Biochemist: The target is 7,8-dihydroneopterin aldolase from Bacteroidota, with this sequence: MHKVCVNGLEIFAFHGISEEEKKTGTTFILDIEIECNFTKAAYEDNLKYTIDYSQVCSIAEEQMKITSNVVEHVAQRIVNAIYQRFSDIKKVKIKIQKKNPPLNAKLFSVGVEIEQ

The starting binder is this nanobody: QVKLEESGGGSVQTGGSLRLTCAASGRGAGAYNMGWFRQAPGKEREFVSGIGLVGGKTGYADSVKGRFTISRDNAKNTVDLQMNSLKPEDTAIYYCAAGLYPDWRPSASEADYWGQGTQVTVSS

Here is the predicted structure of the unmutated complex.
Amino acid sequence: MHKVCVNGLEIFAFHGISEEEKKTGTTFILDIEIECNFTKAAYEDNLKYTIDYSQVCSIAEEQMKITSNVVEHVAQRIVNAIYQRFSDIKKVKIKIQKKNPPLNAKLFSVGVEIEQ
Amino acid sequence: QVKLEESGGGSVQTGGSLRLTCAASGRGAGAYNMGWFRQAPGKEREFVSGIGLVGGKTGYADSVKGRFTISRDNAKNTVDLQMNSLKPEDTAIYYCAAGLYPDWRPSASEADYWGQGTQVTVSS
Repeated sequence: MHKVCVNGLEIFAFHGISEEEKKTGTTFILDIEIECNFTKAAYEDNLKYTIDYSQVCSIAEEQMKITSNVVEHVAQRIVNAIYQRFSDIKKVKIKIQKKNPPLNAKLFSVGVEIEQ
Repeated sequence: QVKLEESGGGSVQTGGSLRLTCAASGRGAGAYNMGWFRQAPGKEREFVSGIGLVGGKTGYADSVKGRFTISRDNAKNTVDLQMNSLKPEDTAIYYCAAGLYPDWRPSASEADYWGQGTQVTVSS
């Protein structure tokens, strides 16, 4: 099984319900895995036959600029946009972590994961 | 913001056909599943058909199954609804909707964006 990966993509954004989150913002960390077949790209050294991870980063950045109340909503938008942009995808996995959430708990991040 | 624009409405006799098209534009438009709802005079808006990006699944209200076909062109960000064997009870304003649910069988309250609507009139 072949995967194209974007790991640890840091994006500053304003997702959240509270007024503080929407005004202050924070850093989100994205991990994206796309199951696809890049056998031909591997043998022929040609980007045409694989998924361009720079385009995956651009998709994520574009969707993260559109503020959502819950991280689940933007995560689903990124998955959808990846399927819209590329054909021949078997599966997309995305994990989005919000750093420094406004919670009483002492933790590094909270987040969501979608595999579709 | 995503904008949805419907076209293809009009008047037709019972048994006729019409094809509706919805074009999605604006920032983030390619991220949404799309579908159709309709509203007849004096009635609430009801689900007609939907199509998803992940898995390409389609959904239809029971009243239109077998007569209507939904399809999607990802390159153009358009969704078409082919309506065959039209009946007077299909008369309504048809609205394009965009949301994140696949198959698009949820209530109208779950849509994120709406078009302005296009009138379909089926005469006896």

Structural biologist: Every structure and binding effect here is a model's prediction, not an experimental finding.

Biochemist: Numbering sequentially along the nanobody, would P102N disrupt binding?

Structural biologist: No, predicted binding looks about the same, and the starting design stays the baseline. Neither proline nor asparagine at this CDR3 position holds a steady contact with the target. Nearby, the binder's L100 stops packing against target Q76, at no evident cost.

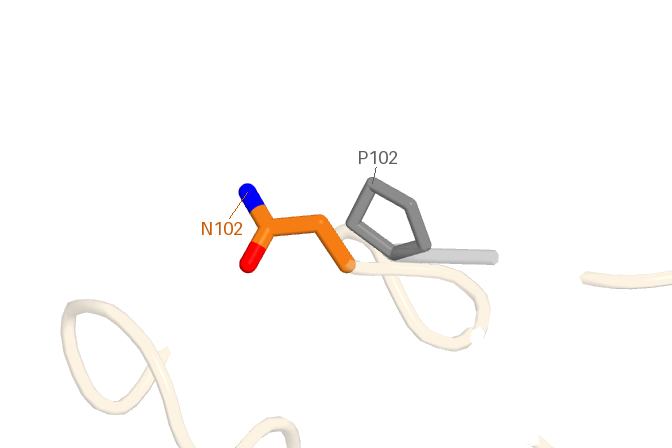
P102N has no target residue close enough to draw; close-ups show old side chains in gray, new ones in orange and target residues in blue. In every panel, a dashed line is a polar contact in that particular model; a bond that most other predictions lack is treated as absent in the text.

Biochemist: Does the R27G+L100F candidate bind more tightly or more loosely than the baseline?

Structural biologist: Far more loosely, by prediction, with no reliable pose. In the baseline, R27 in CDR1 rests against target K65 and I66, despite sharing the lysine's charge. L100 lies on H73, Q76 and R77 of a target helix. Glycine removes the first side chain and phenylalanine enlarges the second, and either could be responsible.

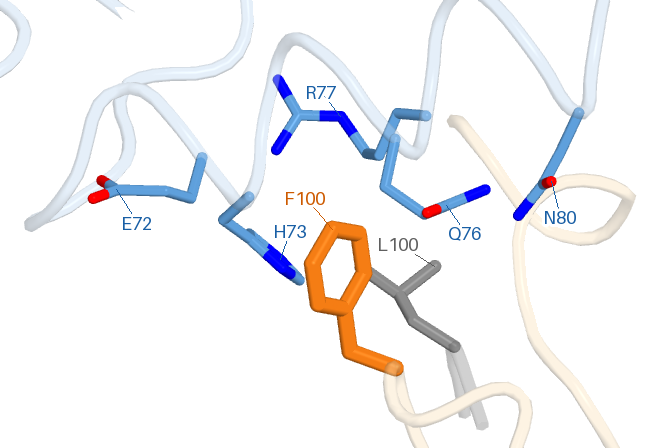
L100F is shown with target H73, Q76, R77 and N80.

Biochemist: Is L53Y enhancing, neutral or detrimental for affinity?

Structural biologist: Strongly detrimental, as modelled. L53 in CDR2 packs against target N80 and Q84, further along that helix, and with tyrosine there the nanobody has no dependable placement. This mutation comes alone, so the loss belongs to it. My inference is that the rigid ring is too bulky for the space leucine occupies.

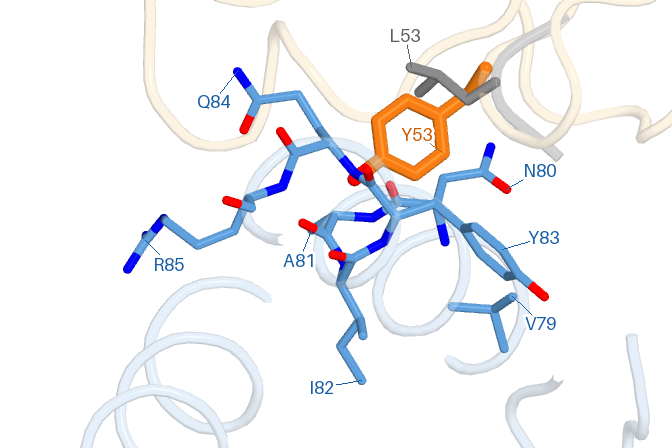
L53Y is laid onto the earlier design's pose, near target N80, Y83 and Q84.

Biochemist: Suppose R27Y+L53T+L100F is introduced. What happens to binding?

Structural biologist: It is expected to weaken greatly, and the pose becomes uncertain. Aromatic rings replace the arginine on target I66 and the leucine on H73, Q76 and R77, while a shorter, polar threonine replaces the leucine on N80 and Q84. L100F has now appeared in two poor candidates, but never by itself.

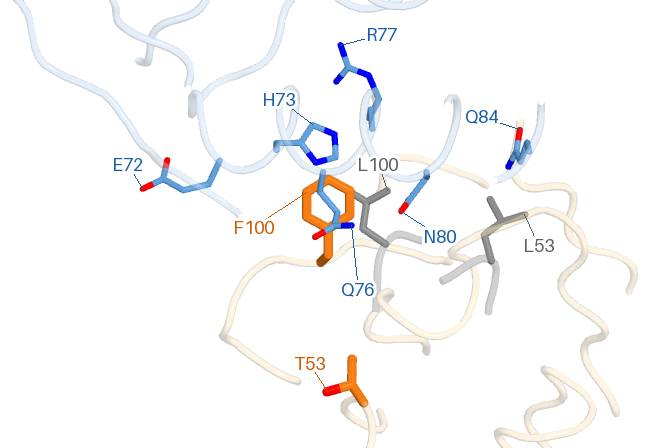
L100F and L53T are shown with target H73, Q76, R77, N80 and Q84.

Biochemist: Is G28Q+A31R+V54D a stronger or weaker binder than the baseline?

Structural biologist: Much weaker in the prediction, with no trustworthy placement. In CDR1, G28 only grazes target Q63 and I66, while A31 sits against R77 and hydrogen bonds through its backbone to N80. In CDR2, V54 packs on target Y83 and Q116. Larger side chains may crowd CDR1, and aspartate puts a charge where a nonpolar contact was, but I can't separate those effects.

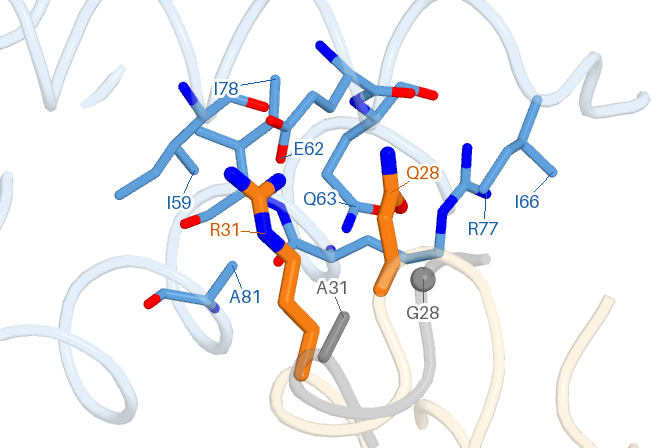
A31R and G28Q are laid onto the earlier design's pose, near target E62, Q63, I66 and R77.

Biochemist: Would R27K+Y32L+L53S disrupt binding?

Structural biologist: Yes, severely, according to the model, which finds no convincing pose. Lysine keeps the positive charge near target K65. Leucine removes the CDR1 ring that lies against target R77, and serine offers little surface to N80 and Q84. Lost packing is a plausible cause, though no single mutation can be blamed.

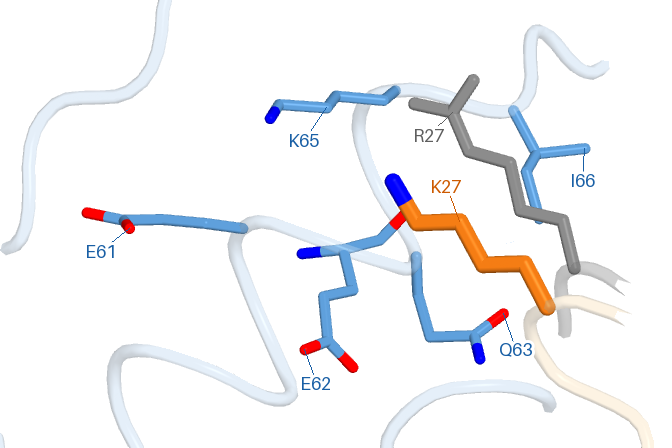
R27K is laid onto the earlier design's pose, near target E62, K65 and I66.

Biochemist: Does Y32D+D112Y bind more tightly or more loosely?

Structural biologist: The prediction is far looser, and the complex is poorly defined. Aspartate might look like a partner for target R77, but it gives up the broad face that Y32 presents to that arginine. In CDR3, D112 only brushes target H73, and tyrosine there trades a small acid for a large ring. Either change could matter.

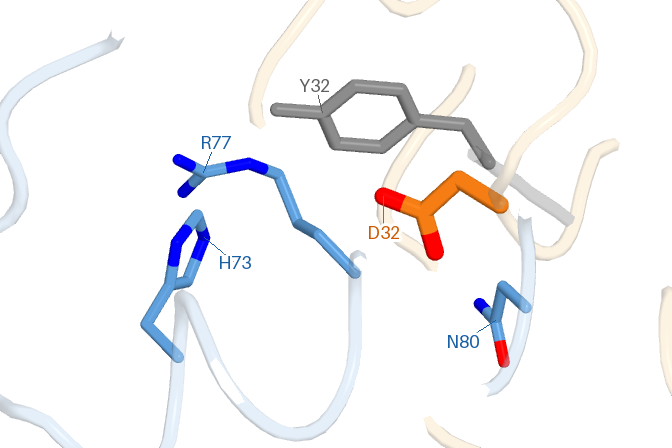
Y32D is laid onto the earlier design's pose, beside target H73, R77 and N80.

Biochemist: How would you classify G28R+Y32F+L53Y: enhancing, neutral or detrimental?

Structural biologist: Highly detrimental in the model, again without a credible pose. Phenylalanine keeps a ring available for target R77, and arginine adds bulk near Q63 and I66. But L53Y, facing N80 and Q84, is enough on its own to lose the pose, so this says little about the other two.

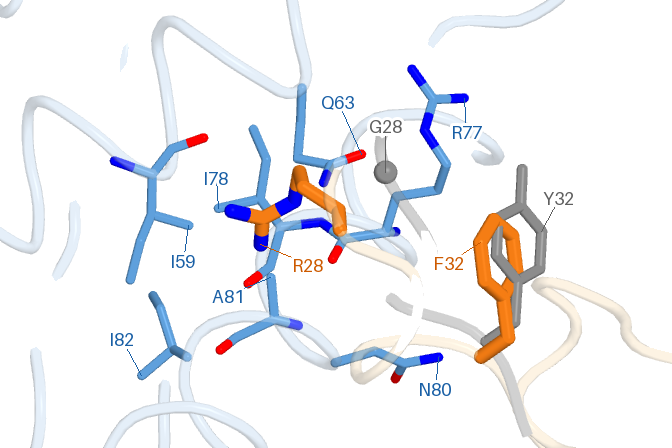
G28R and Y32F are laid onto the earlier design's pose, near target Q63, R77 and N80.

Biochemist: Suppose the binder carries G52L+G99F. What happens then?

Structural biologist: Predicted binding falls sharply, and no pose is dependable. Neither G52 in CDR2 nor G99 in CDR3 has a lasting contact with the target, so contacts don't explain this. Each adjoins an interface leucine, L53 or L100, and replacing the glycines might reshape those loops.

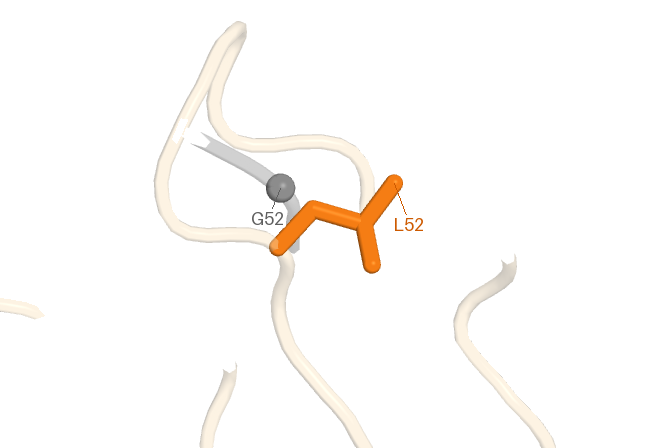
G52L is shown with no target residue close enough to draw.

Biochemist: Is G55K+L100V+P102N stronger or weaker than the baseline?

Structural biologist: Stronger, by prediction, and it becomes the baseline. In CDR2, K55 hydrogen bonds to the backbone of target K90, on a strand that the glycine never engaged. V100 keeps the leucine's packing on H73, Q76 and R77 and adds a backbone hydrogen bond to N80. N102 now hydrogen bonds to target Q116, and the binder's D112 to H73. P102N alone was neutral, so the gain seems to need at least one of its companions.

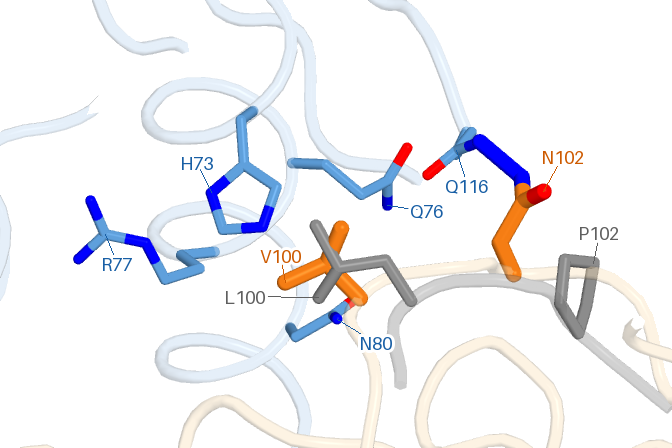
L100V and P102N are shown with target H73, Q76, R77, N80 and Q116.

Biochemist: Would adding D112E disrupt binding?

Structural biologist: No, it enhances predicted binding and is carried forward. Glutamate keeps the aspartate's hydrogen bond to target H73. Elsewhere, the binder's K55 gains packing against target Y83, while V100 loses its backbone bond to N80. Perhaps the longer acid reaches the histidine more comfortably and lets the nanobody settle differently.

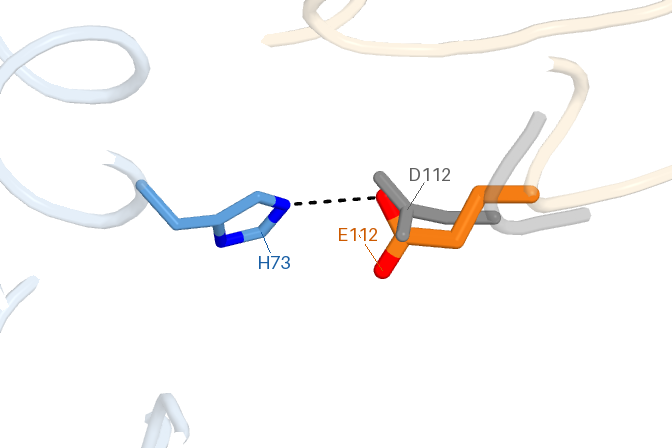
D112E is shown beside target H73.

Biochemist: Does R27Q+V100T+N102F bind more tightly or more loosely than this baseline?

Structural biologist: More loosely, as computed, so the baseline stands. Q27 packs on target I66 as the arginine does. T100 keeps H73 and R77 and recovers the backbone bond to N80, but loses Q76. F102 cannot make the asparagine's hydrogen bond to Q116 and finds no steady partner. The binder's E112 gains packing on H73, yet I suspect the CDR3 losses outweigh the gains.

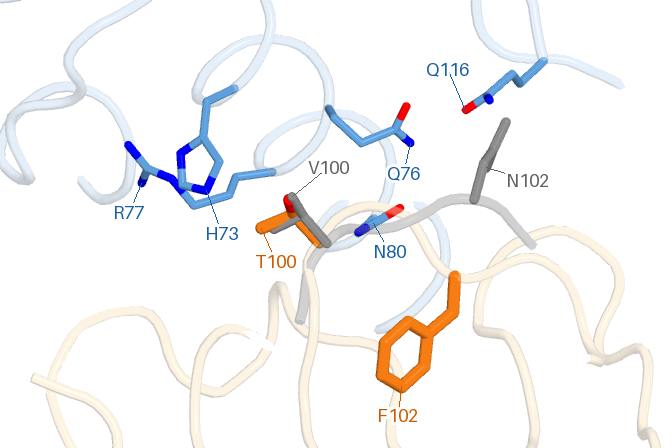
V100T and N102F are shown with target H73, Q76, R77, N80 and Q116.

Biochemist: Is K55P+N102Y enhancing, neutral or detrimental?

Structural biologist: Detrimental to predicted affinity, so it isn't kept. Proline loses both the lysine's packing on target Y83 and its hydrogen bond to the K90 backbone. Y102 lies against Q116 but doesn't hydrogen bond to it as asparagine does. Both mutations loosen the hold on the target's strands, and either may account for the decline.

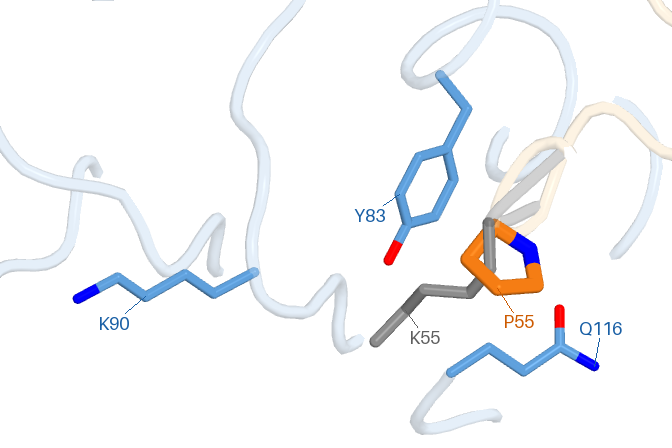
K55P is shown with target Y83, K90 and Q116.

Biochemist: Suppose G52L+G99F goes into the current baseline. What happens to binding?

Structural biologist: This time it is predicted to improve, and both mutations are kept. L52 and F99 make no steady target contact, but the binder's N102 now packs against Q116 as well as hydrogen bonding to it. The effect is probably indirect, perhaps through firmer loops. The same pair lost the pose in the starting design, so its value depends on the surrounding sequence.

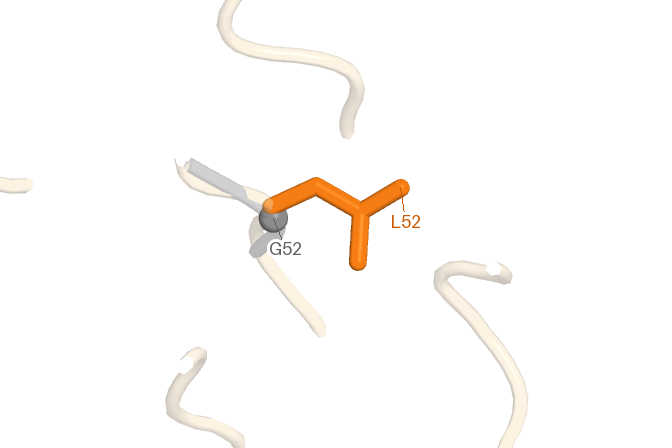
G52L is shown, with no target residue near enough to appear.

Biochemist: Is V100L+N102P stronger or weaker than that baseline?

Structural biologist: Weaker in the model, so the baseline holds. This restores the starting residues at both positions. Leucine packs on target H73 and R77 but misses Q76, and proline, which has no hydrogen bond donor, loses Q116 altogether. That supports valine and asparagine as a pair, without dividing the credit.

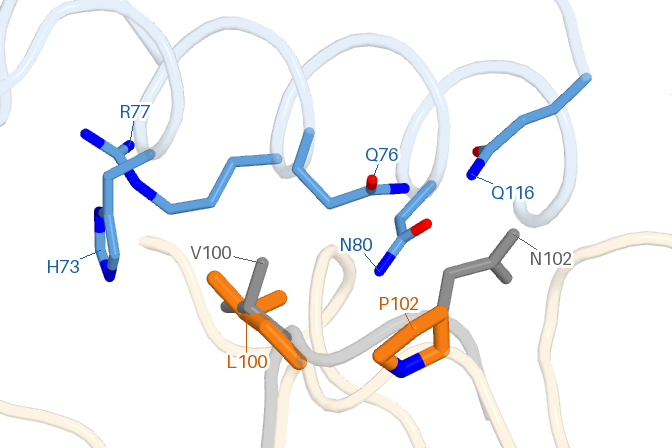
V100L and N102P are shown with target H73, Q76, R77, N80 and Q116.

Biochemist: Would A31R+N102G disrupt binding?

Structural biologist: Yes, predicted binding is badly disrupted. R31 forms a salt bridge with target E62 and packs on A81, but gives up the alanine's contacts with R77 and N80. G102 loses Q116 and merely skims Q76. The binder's R27 also leaves I66, Y32 leaves R77, and framework N74 loses a backbone hydrogen bond to Q84. The long arginine may push CDR1 out of place, though the glycine could contribute too.

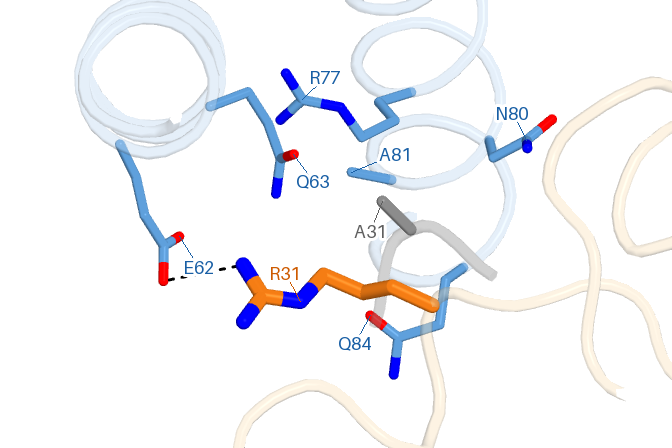
A31R is shown with target E62, R77, N80 and A81.

Biochemist: Which design comes out best overall?

Structural biologist: The one carrying G52L+G55K+G99F+L100V+P102N+D112E. It is predicted to bind far better than the start, with a confidently modelled interface.

Its sequence is: QVKLEESGGGSVQTGGSLRLTCAASGRGAGAYNMGWFRQAPGKEREFVSGILLVKGKTGYADSVKGRFTISRDNAKNTVDLQMNSLKPEDTAIYYCAAFVYNDWRPSASEAEYWGQGTQVTVSS

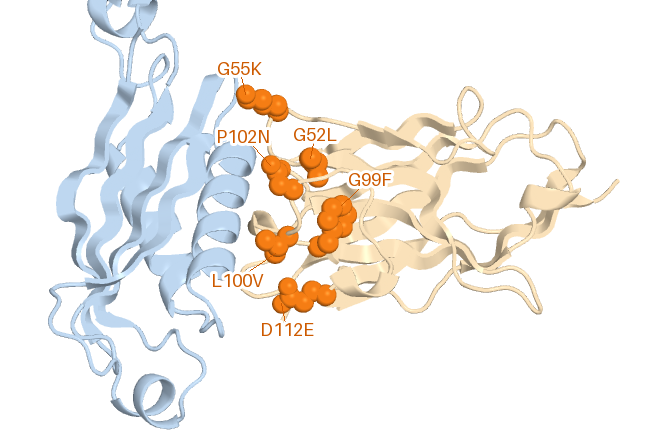
The final complex shows the target in pale blue, the binder in pale orange, and side chains that differ from the start as orange spheres.

Biochemist: What does this target want from a binder?

Structural biologist: The predictions favor a close fit along the target helix from H73 to Q84. On the binder, that means a small A31 and an aromatic Y32 against R77, leucine at 53 against N80 and Q84, and a compact V100 across H73, Q76 and R77. Framework N74 hydrogen bonds to Q84, V54 covers Y83 and Q116, and R27 rests on I66. Several of these change only in groups, and N74 never changes, so their exact requirements remain uncertain.

Around that core, the predictions favor polar side chains with suitable reach: lysine at 55 for the target's K90 backbone and Y83, asparagine at 102 for Q116, and glutamate over aspartate at 112 for H73. L52 and F99 help together in the improved design, but not in the starting one.

The clearest thing to avoid is tyrosine at 53. Candidates with arginine at 31 or phenylalanine at 100, or that give up the bond from N102 to Q116, also fare poorly in the predictions, though always alongside other mutations.